The binder covers a mostly β-strand surface of the Bacillaceae sporulation protein YabP, where a hydrophobic patch is bordered by aspartates, a lysine and a short helical segment. Two binder helices lie against it in the starting model. All structures here are computed, and every effect on binding comes from a calculation rather than a measurement.

Target sequence: MQFDANGYKNERDRERDHELKLVNRRRMELTGVKDVDSFDTEEFLLQTTLGYLVVRGENLHMKNLNVEEGLLTIQGKIEAFSYIDDHQGNKGKGFLSKIFK

Starting binder sequence: SNAAISRIKRRIRDLRREVKNMDASAEDKARLKRKILELLQAVVEAQNAMEEAEEEEEESDEERRILQRLFSRLNQILKEARALQ

Computed backbone of the complex, before any changes:
């Protein structure tokens, strides 16, 4: 659509807001989640509307996941989270690939 | 139970890796990734329901039926993925 190509707002510009709420380092509530790229008890790799997000911790698990609404709640001991703007951080994926290649 | 849920989650991790590495179109991969994500949602919902049932001392037969349906959905996605190779 020419109007979309001309810099006017399109439906992609209206993608859901990404919010992160951290409660007591034991619960993380996320919006704008597009995919759960990998997950285990120590690390989540998430695709969000603002890019990839790595969440690290202990005893992590998903409490709620709503694909249609892009909602995710992670419970456990949350130690760190980091947004990845380029794909230099491939640690979690590389580790699992080494085990199961 | 928690052990069965853990096994399903592990198989989902393996299946997602298989889809990522498969020689298929980006469109086919995206479709399968969406199905896997929807299955993951169902697993989370099942885990929550089983935790509530244990607190209320409900029957384990319902848990078995839920797990059977989840494994069936997983196997169906796996079969679909391998048919594309």
């Amino acid at each position: 659509m020419q109007f979309d190509a001309n810099g006017y707002k399109n439906e992609r510009d209206r993608e859901r807001d990404h919010e992160l709420k951290l409660v007591n380092r034991r619960r993380m509530e996320l919006t704008g989640v597009k995919d759960v790229d990998s997950f285990d008890t120590e690390e989540f790799l998430l695709q969000t509307t603002l890019g990839y997000l790595v969440v690290r911790g202990e005893n992590l698990h998903m409490k709620n996941l709503n694909v249609e609404e892009g909602l995710l709640t992670i419970q456990g001991k949350i130690e760190a989270f980091s947004y990845i703007d380029d794909h230099q951080g491939n640690k979690g994926k590389g580790f699992l690939s080494k085990i199961f290649k | 139970s928690n052990a069965a849920i853990s096994r399903i989650k592990r198989r989902i991790r393996d299946l997602r890796r298989e889809v990522k590495n498969m020689d298929a179109s980006a469109e086919d991969k995206a479709r399968l990734k969406r199905k896997i994500l929807e299955l993951l949602q169902a697993v989370v919902e099942a885990q929550n329901a089983m935790e509530e049932a244990e607190e209320e001392e409900e029957e384990s037969d319902e848990e078995r039926r839920i797990l059977q349906r989840l494994f069936s959905r997983l196997n169906q996605i796996l079969k679909e993925a391998r048919a594309l190779q």

The first mutant, E38D with Q41N, is expected to be a much weaker binder than the start. On binder helix 2, Q41 rests against target L65 and V67 and hydrogen-bonds to the V67 backbone, while E38 only grazes V67. Both side chains lose a methylene, which may cost reach, but the mutant has no reliable pose to inspect. The start remains the current lead.

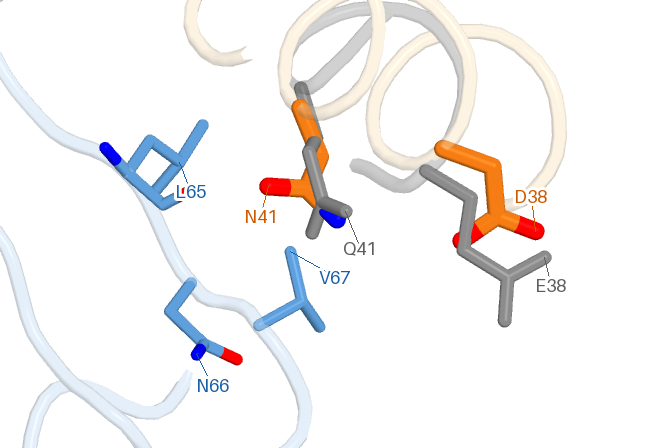
Q41N and E38D near target L65, N66 and V67, with old side chains gray, new ones orange and target residues blue. In every panel, a dashed line is a polar contact in that particular model; the text counts only contacts that most of the models share.

K20D with K33R is predicted to improve binding. Position 20, on binder helix 1, has no persistent target contact, and position 33, on helix 2, only brushes target D35 as either lysine or arginine. The contacts do not explain the gain. This mutant becomes the current lead.

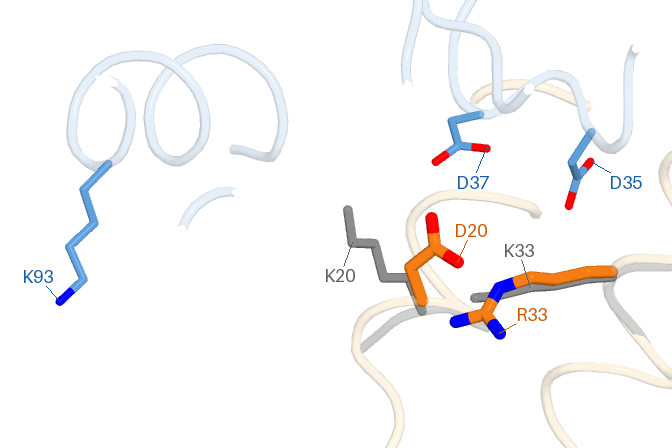
K33R and K20D with target D35, D37 and K93.

With L40I and Q41T, the modelled interaction gets much weaker. Binder L40 sits among target V36, F39, M62 and L65, and isoleucine gives up V36. Threonine at 41 keeps target L65 but loses both the packing and the hydrogen bond to V67, plausibly because it is too short. The salt bridge from binder E51 to target K63 also goes.

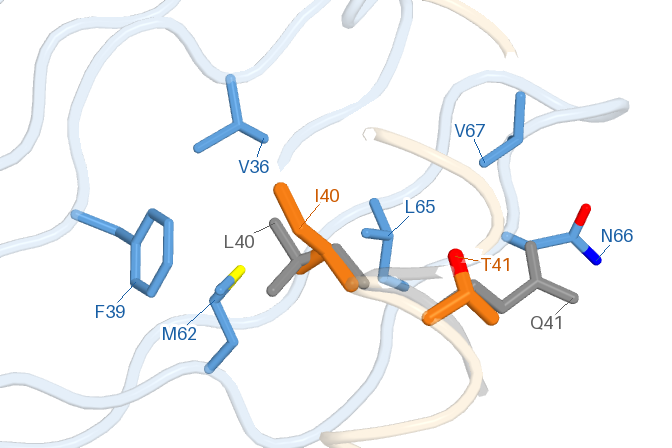
L40I and Q41T with target V36, F39, M62, L65 and V67.

Q41V with N48Q is computed to be strongly unfavorable. In the current lead, binder Q41 and N48 hydrogen-bond to the backbones of target V67 and K63, respectively. A valine side chain cannot make such a bond, and glutamine carries the amide at 48 farther out. The mutant cannot be placed with confidence, so the cause stays open.

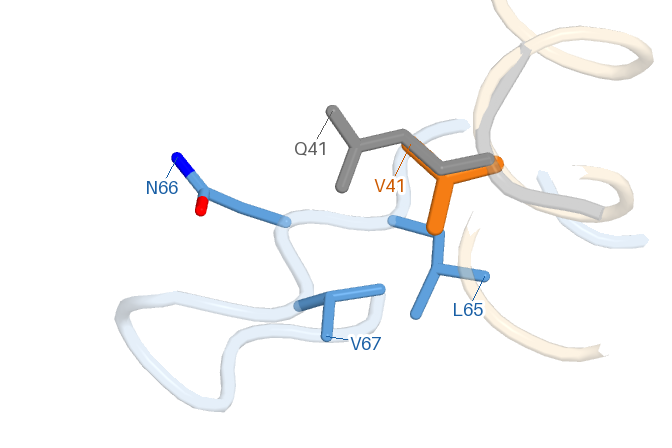
Q41V laid onto the earlier design's pose, beside target L65, N66 and V67.

The mutant carrying R34E and L40Y is predicted to bind far more weakly. It replaces binder R34, which leans on target V67, and the leucine at the center of the hydrophobic patch. No dependable pose emerges. Tyrosine may be too large and polar for that site, though the charge reversal could also contribute.

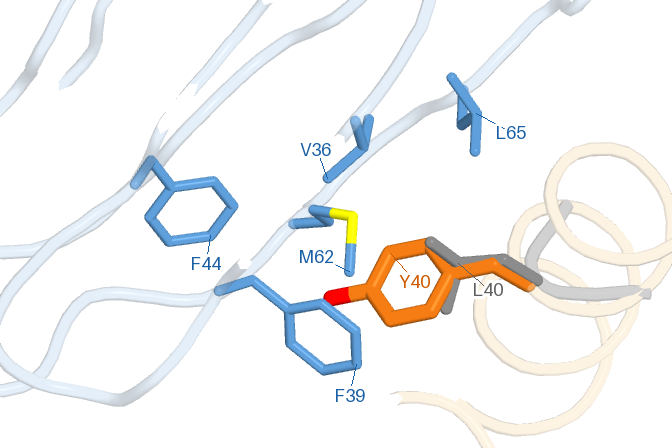
L40Y laid onto the earlier design's pose, among target V36, F39, F44, M62 and L65.

R17A with M50V leaves predicted binding about the same. Binder R17 has only a glancing contact with target K101, which alanine drops, and neither side chain at 50 engages the target steadily. The current lead stays as it is.

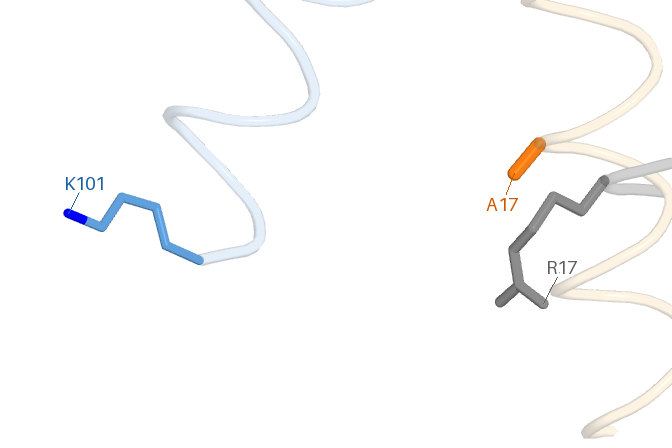
R17A beside target K101.

With K9F and E38Y, the modelled interaction gets stronger. On binder helix 1, K9 touches target F39, whereas phenylalanine reaches both F39 and M62, plausibly covering the hydrophobic patch better. Tyrosine at 38 lies against target V67, as the glutamate does in the current lead. Elsewhere, binder Q47 gains a hydrogen bond to the target M62 backbone, and binder R34 leaves V67. The two mutations cannot be credited separately, and both are carried forward.

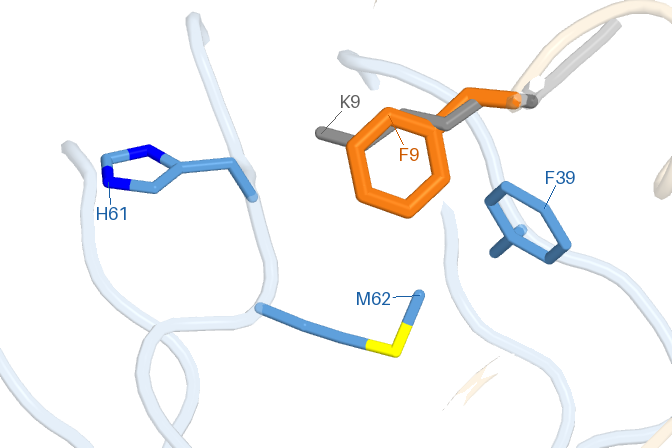
K9F with target F39, H61 and M62.

Y38G with L40K is predicted to impair binding severely, and the model finds no trustworthy pose. Glycine removes the side chain lying on target V67 and tends to loosen a helix. Lysine would put a charge among target V36, F39, M62 and L65. Either could account for the loss.

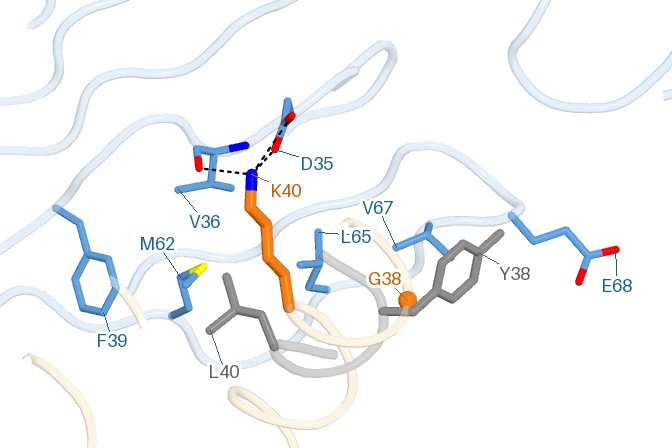
L40K and Y38G with target V36, F39, M62, L65, V67 and E68.

The F9K and R33P mutant is expected to be a much weaker binder. Binder position 9 loses target F39 and M62, while proline, like the arginine before it, just skims target D35. The pose shifts: binder I12 and R13 leave target F39, binder N75 takes it up, and binder R82 pairs with target D35. Since earlier leads hold their pose with K9, distortion of helix 2 by proline is a reasonable suspect.

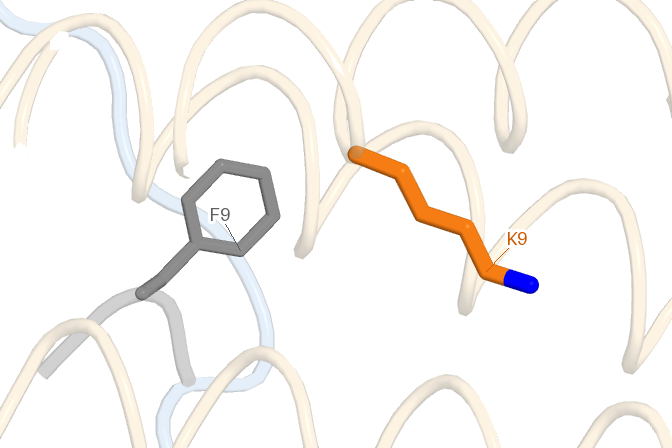
F9K with the old binder laid onto the new pose and no target residue close enough to draw.

I12L with L40I is computed to be roughly neutral. Leucine at binder position 12 retains only a faint contact with target F39, and isoleucine at 40 again lets go of target V36 while holding F39, M62 and L65. This tolerance suggests that Q41T was the more costly partner of L40I earlier, although the backgrounds differ. Neither mutation is kept.

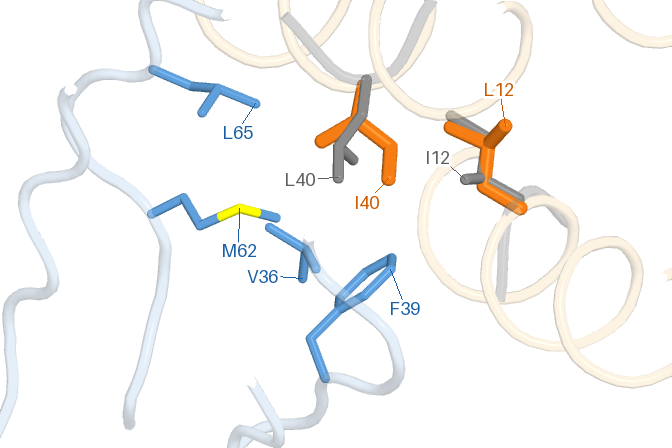
L40I and I12L with target V36, F39, M62 and L65.

R16Q with Q41I is predicted to bind more weakly. On binder helix 1, R16 forms salt bridges with target D35 and D37, and glutamine preserves only its hydrogen bond to the target V36 backbone. Isoleucine at 41 still meets target L65 and V67 but makes no hydrogen bond. Binder L37 loses target V36, and new bonds from binder R33 to the V36 and D37 backbones apparently do not make up for these losses.

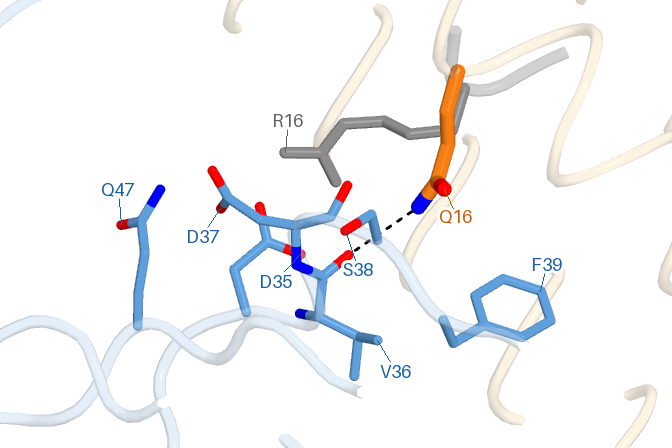
R16Q with target D35, V36, D37, S38 and F39.

With L37A and Q41M, the modelled interaction is essentially unchanged. Alanine at binder position 37 keeps target V67 but loses D35 and V36. Methionine gives up the hydrogen bond at 41 yet stretches along target L65, N66 and V67, so packing by a long side chain may compensate. Binder R13 also loses its bond to the target F39 backbone and its contact with D40. The current lead is retained.

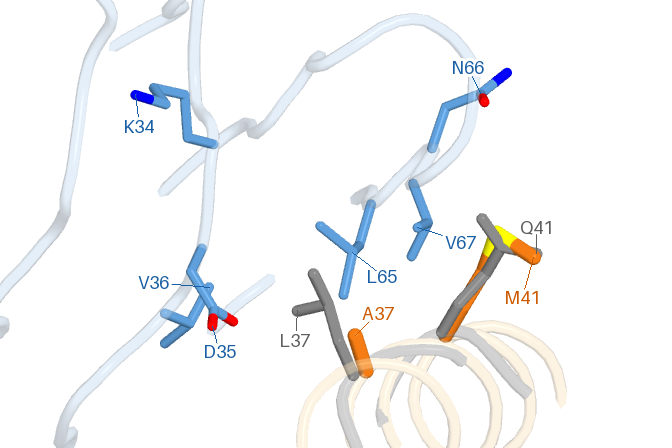
Q41M and L37A with target D35, V36, L65, N66 and V67.

R13F with L40F is computed to be unfavorable. Phenylalanine at 13 lies on target S38 and F39, without the arginine's backbone hydrogen bond to F39 or its contact with D40. The ring at 40 keeps target F39 and M62 but misses V36 and L65. Binder F9 also loses target M62, and binder I12 loses F39, suggesting that the added rings crowd their neighbors.

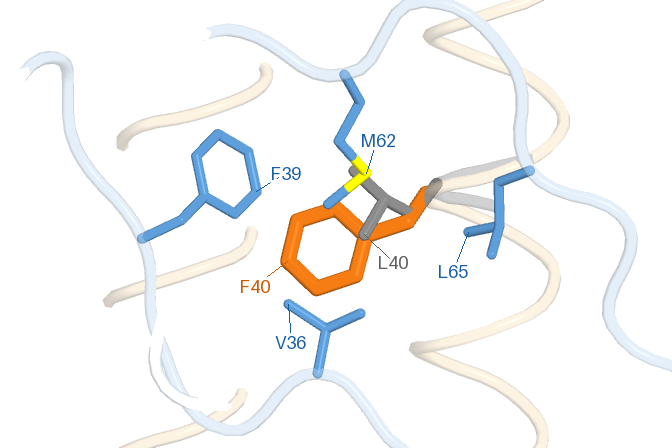
L40F among target V36, F39, M62 and L65.

R33K with L37N is predicted to impair binding greatly. Position 33 stays marginal to target D35. Asparagine at 37 keeps target V67 but trades packing against D35 and V36 for a hydrogen bond to D35. Binder R34 gains a salt bridge to target E68, while binder F9 and R13 lose target M62 and D40, respectively. A polar amide may sit poorly between the target valines, though the mutant also undoes part of an earlier favorable pair.

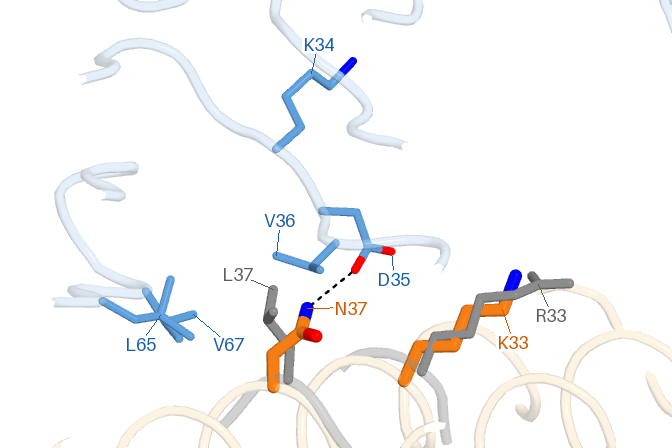
L37N and R33K with target K34, D35, V36, L65 and V67.

The L37M and Y38D mutant is expected to be a weaker binder. Methionine preserves the leucine's contacts with target D35, V36 and V67 and adds L65, whereas aspartate at 38 scarcely reaches V67. That points tentatively to Y38D, which removes packing and brings a negative charge near target E68.

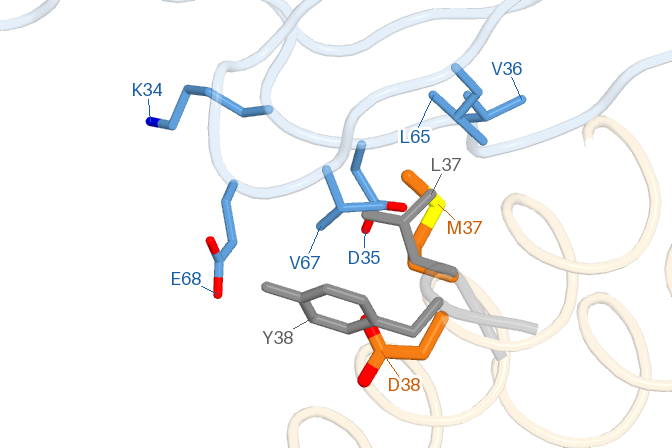
L37M and Y38D with target D35, V36, L65, V67 and E68.

I8L with R17A is predicted to bind more tightly. Both positions are on binder helix 1, and neither has a lasting target contact before or after. Binder R13 loses its contact with target D40, which offers no explanation for the gain. Both mutations join the current lead.

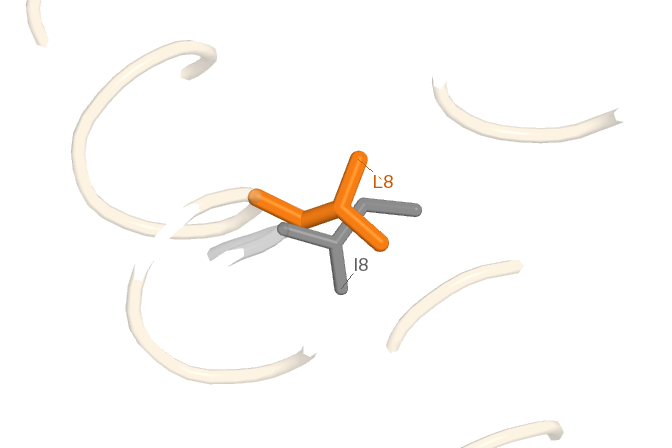
I8L, with no target residue close enough to draw.

With R16K and Y38D, the modelled interaction gets much weaker. Lysine at 16 still touches target D37 and bonds to the V36 backbone, but the salt bridges to D35 and D37 vanish, suggesting that they need arginine's longer, forked side chain. In the current lead, binder Y38 rests on target V67 and E68 and hydrogen-bonds to E68. Aspartate keeps only a trace of the V67 contact, and binder R34 returns to that valine.

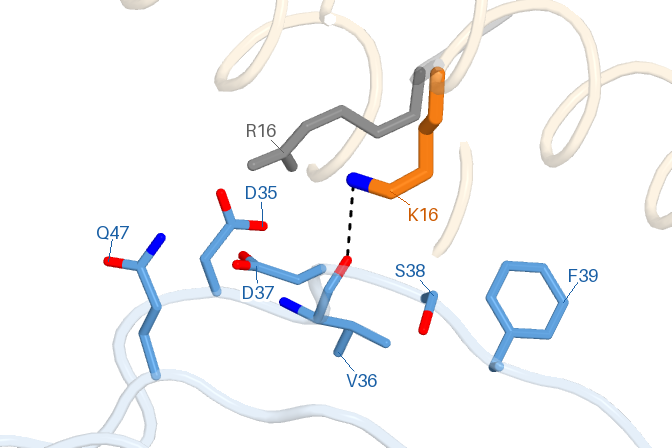
R16K with target D35, V36, D37, S38 and F39.

The best design overall carries I8L, K9F, R17A, K20D, K33R and E38Y, and is predicted to bind far more tightly than the start, with a confidently modelled interface.

Final binder sequence: SNAAISRLFRRIRDLRAEVDNMDASAEDKARLRRKILYLLQAVVEAQNAMEEAEEEEEESDEERRILQRLFSRLNQILKEARALQ

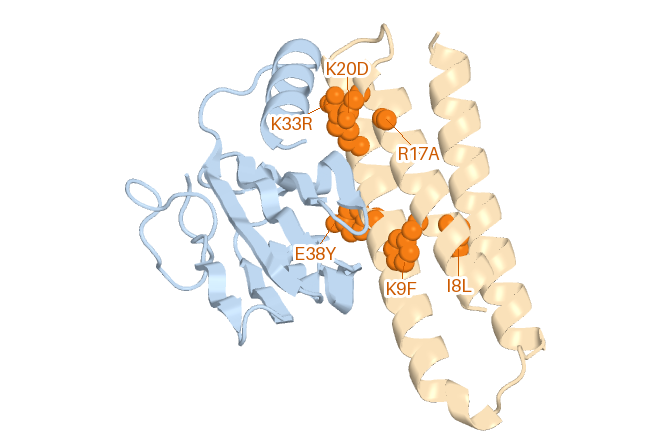
The final complex, with the target pale blue, the binder pale orange and side chains that differ from the start as orange spheres.

The predictions favor a binder that covers target V36, F39, M62, L65 and V67 with well-fitted nonpolar side chains. Binder position 40 suits leucine or isoleucine, surrounded by F9, I12, L37 and V44, with Y38 lying over target V67 and E68. Position 41 appears to need length, supplied by glutamine with its backbone hydrogen bond or, alongside L37A, by methionine. At the polar edges, the models favor arginine at 16 against target D35 and D37. They also retain hydrogen bonds from binder Q47 and N48 to the target M62 and K63 backbones, and a salt bridge from binder E51 to K63.

Because the mutations come in pairs, what to avoid is an inference. The predictions disfavor mutants with a lysine or an aromatic ring at binder position 40, short or β-branched residues at 41, asparagine at 37, aspartate or glycine at 38, proline at 33, or glutamine or lysine in place of R16.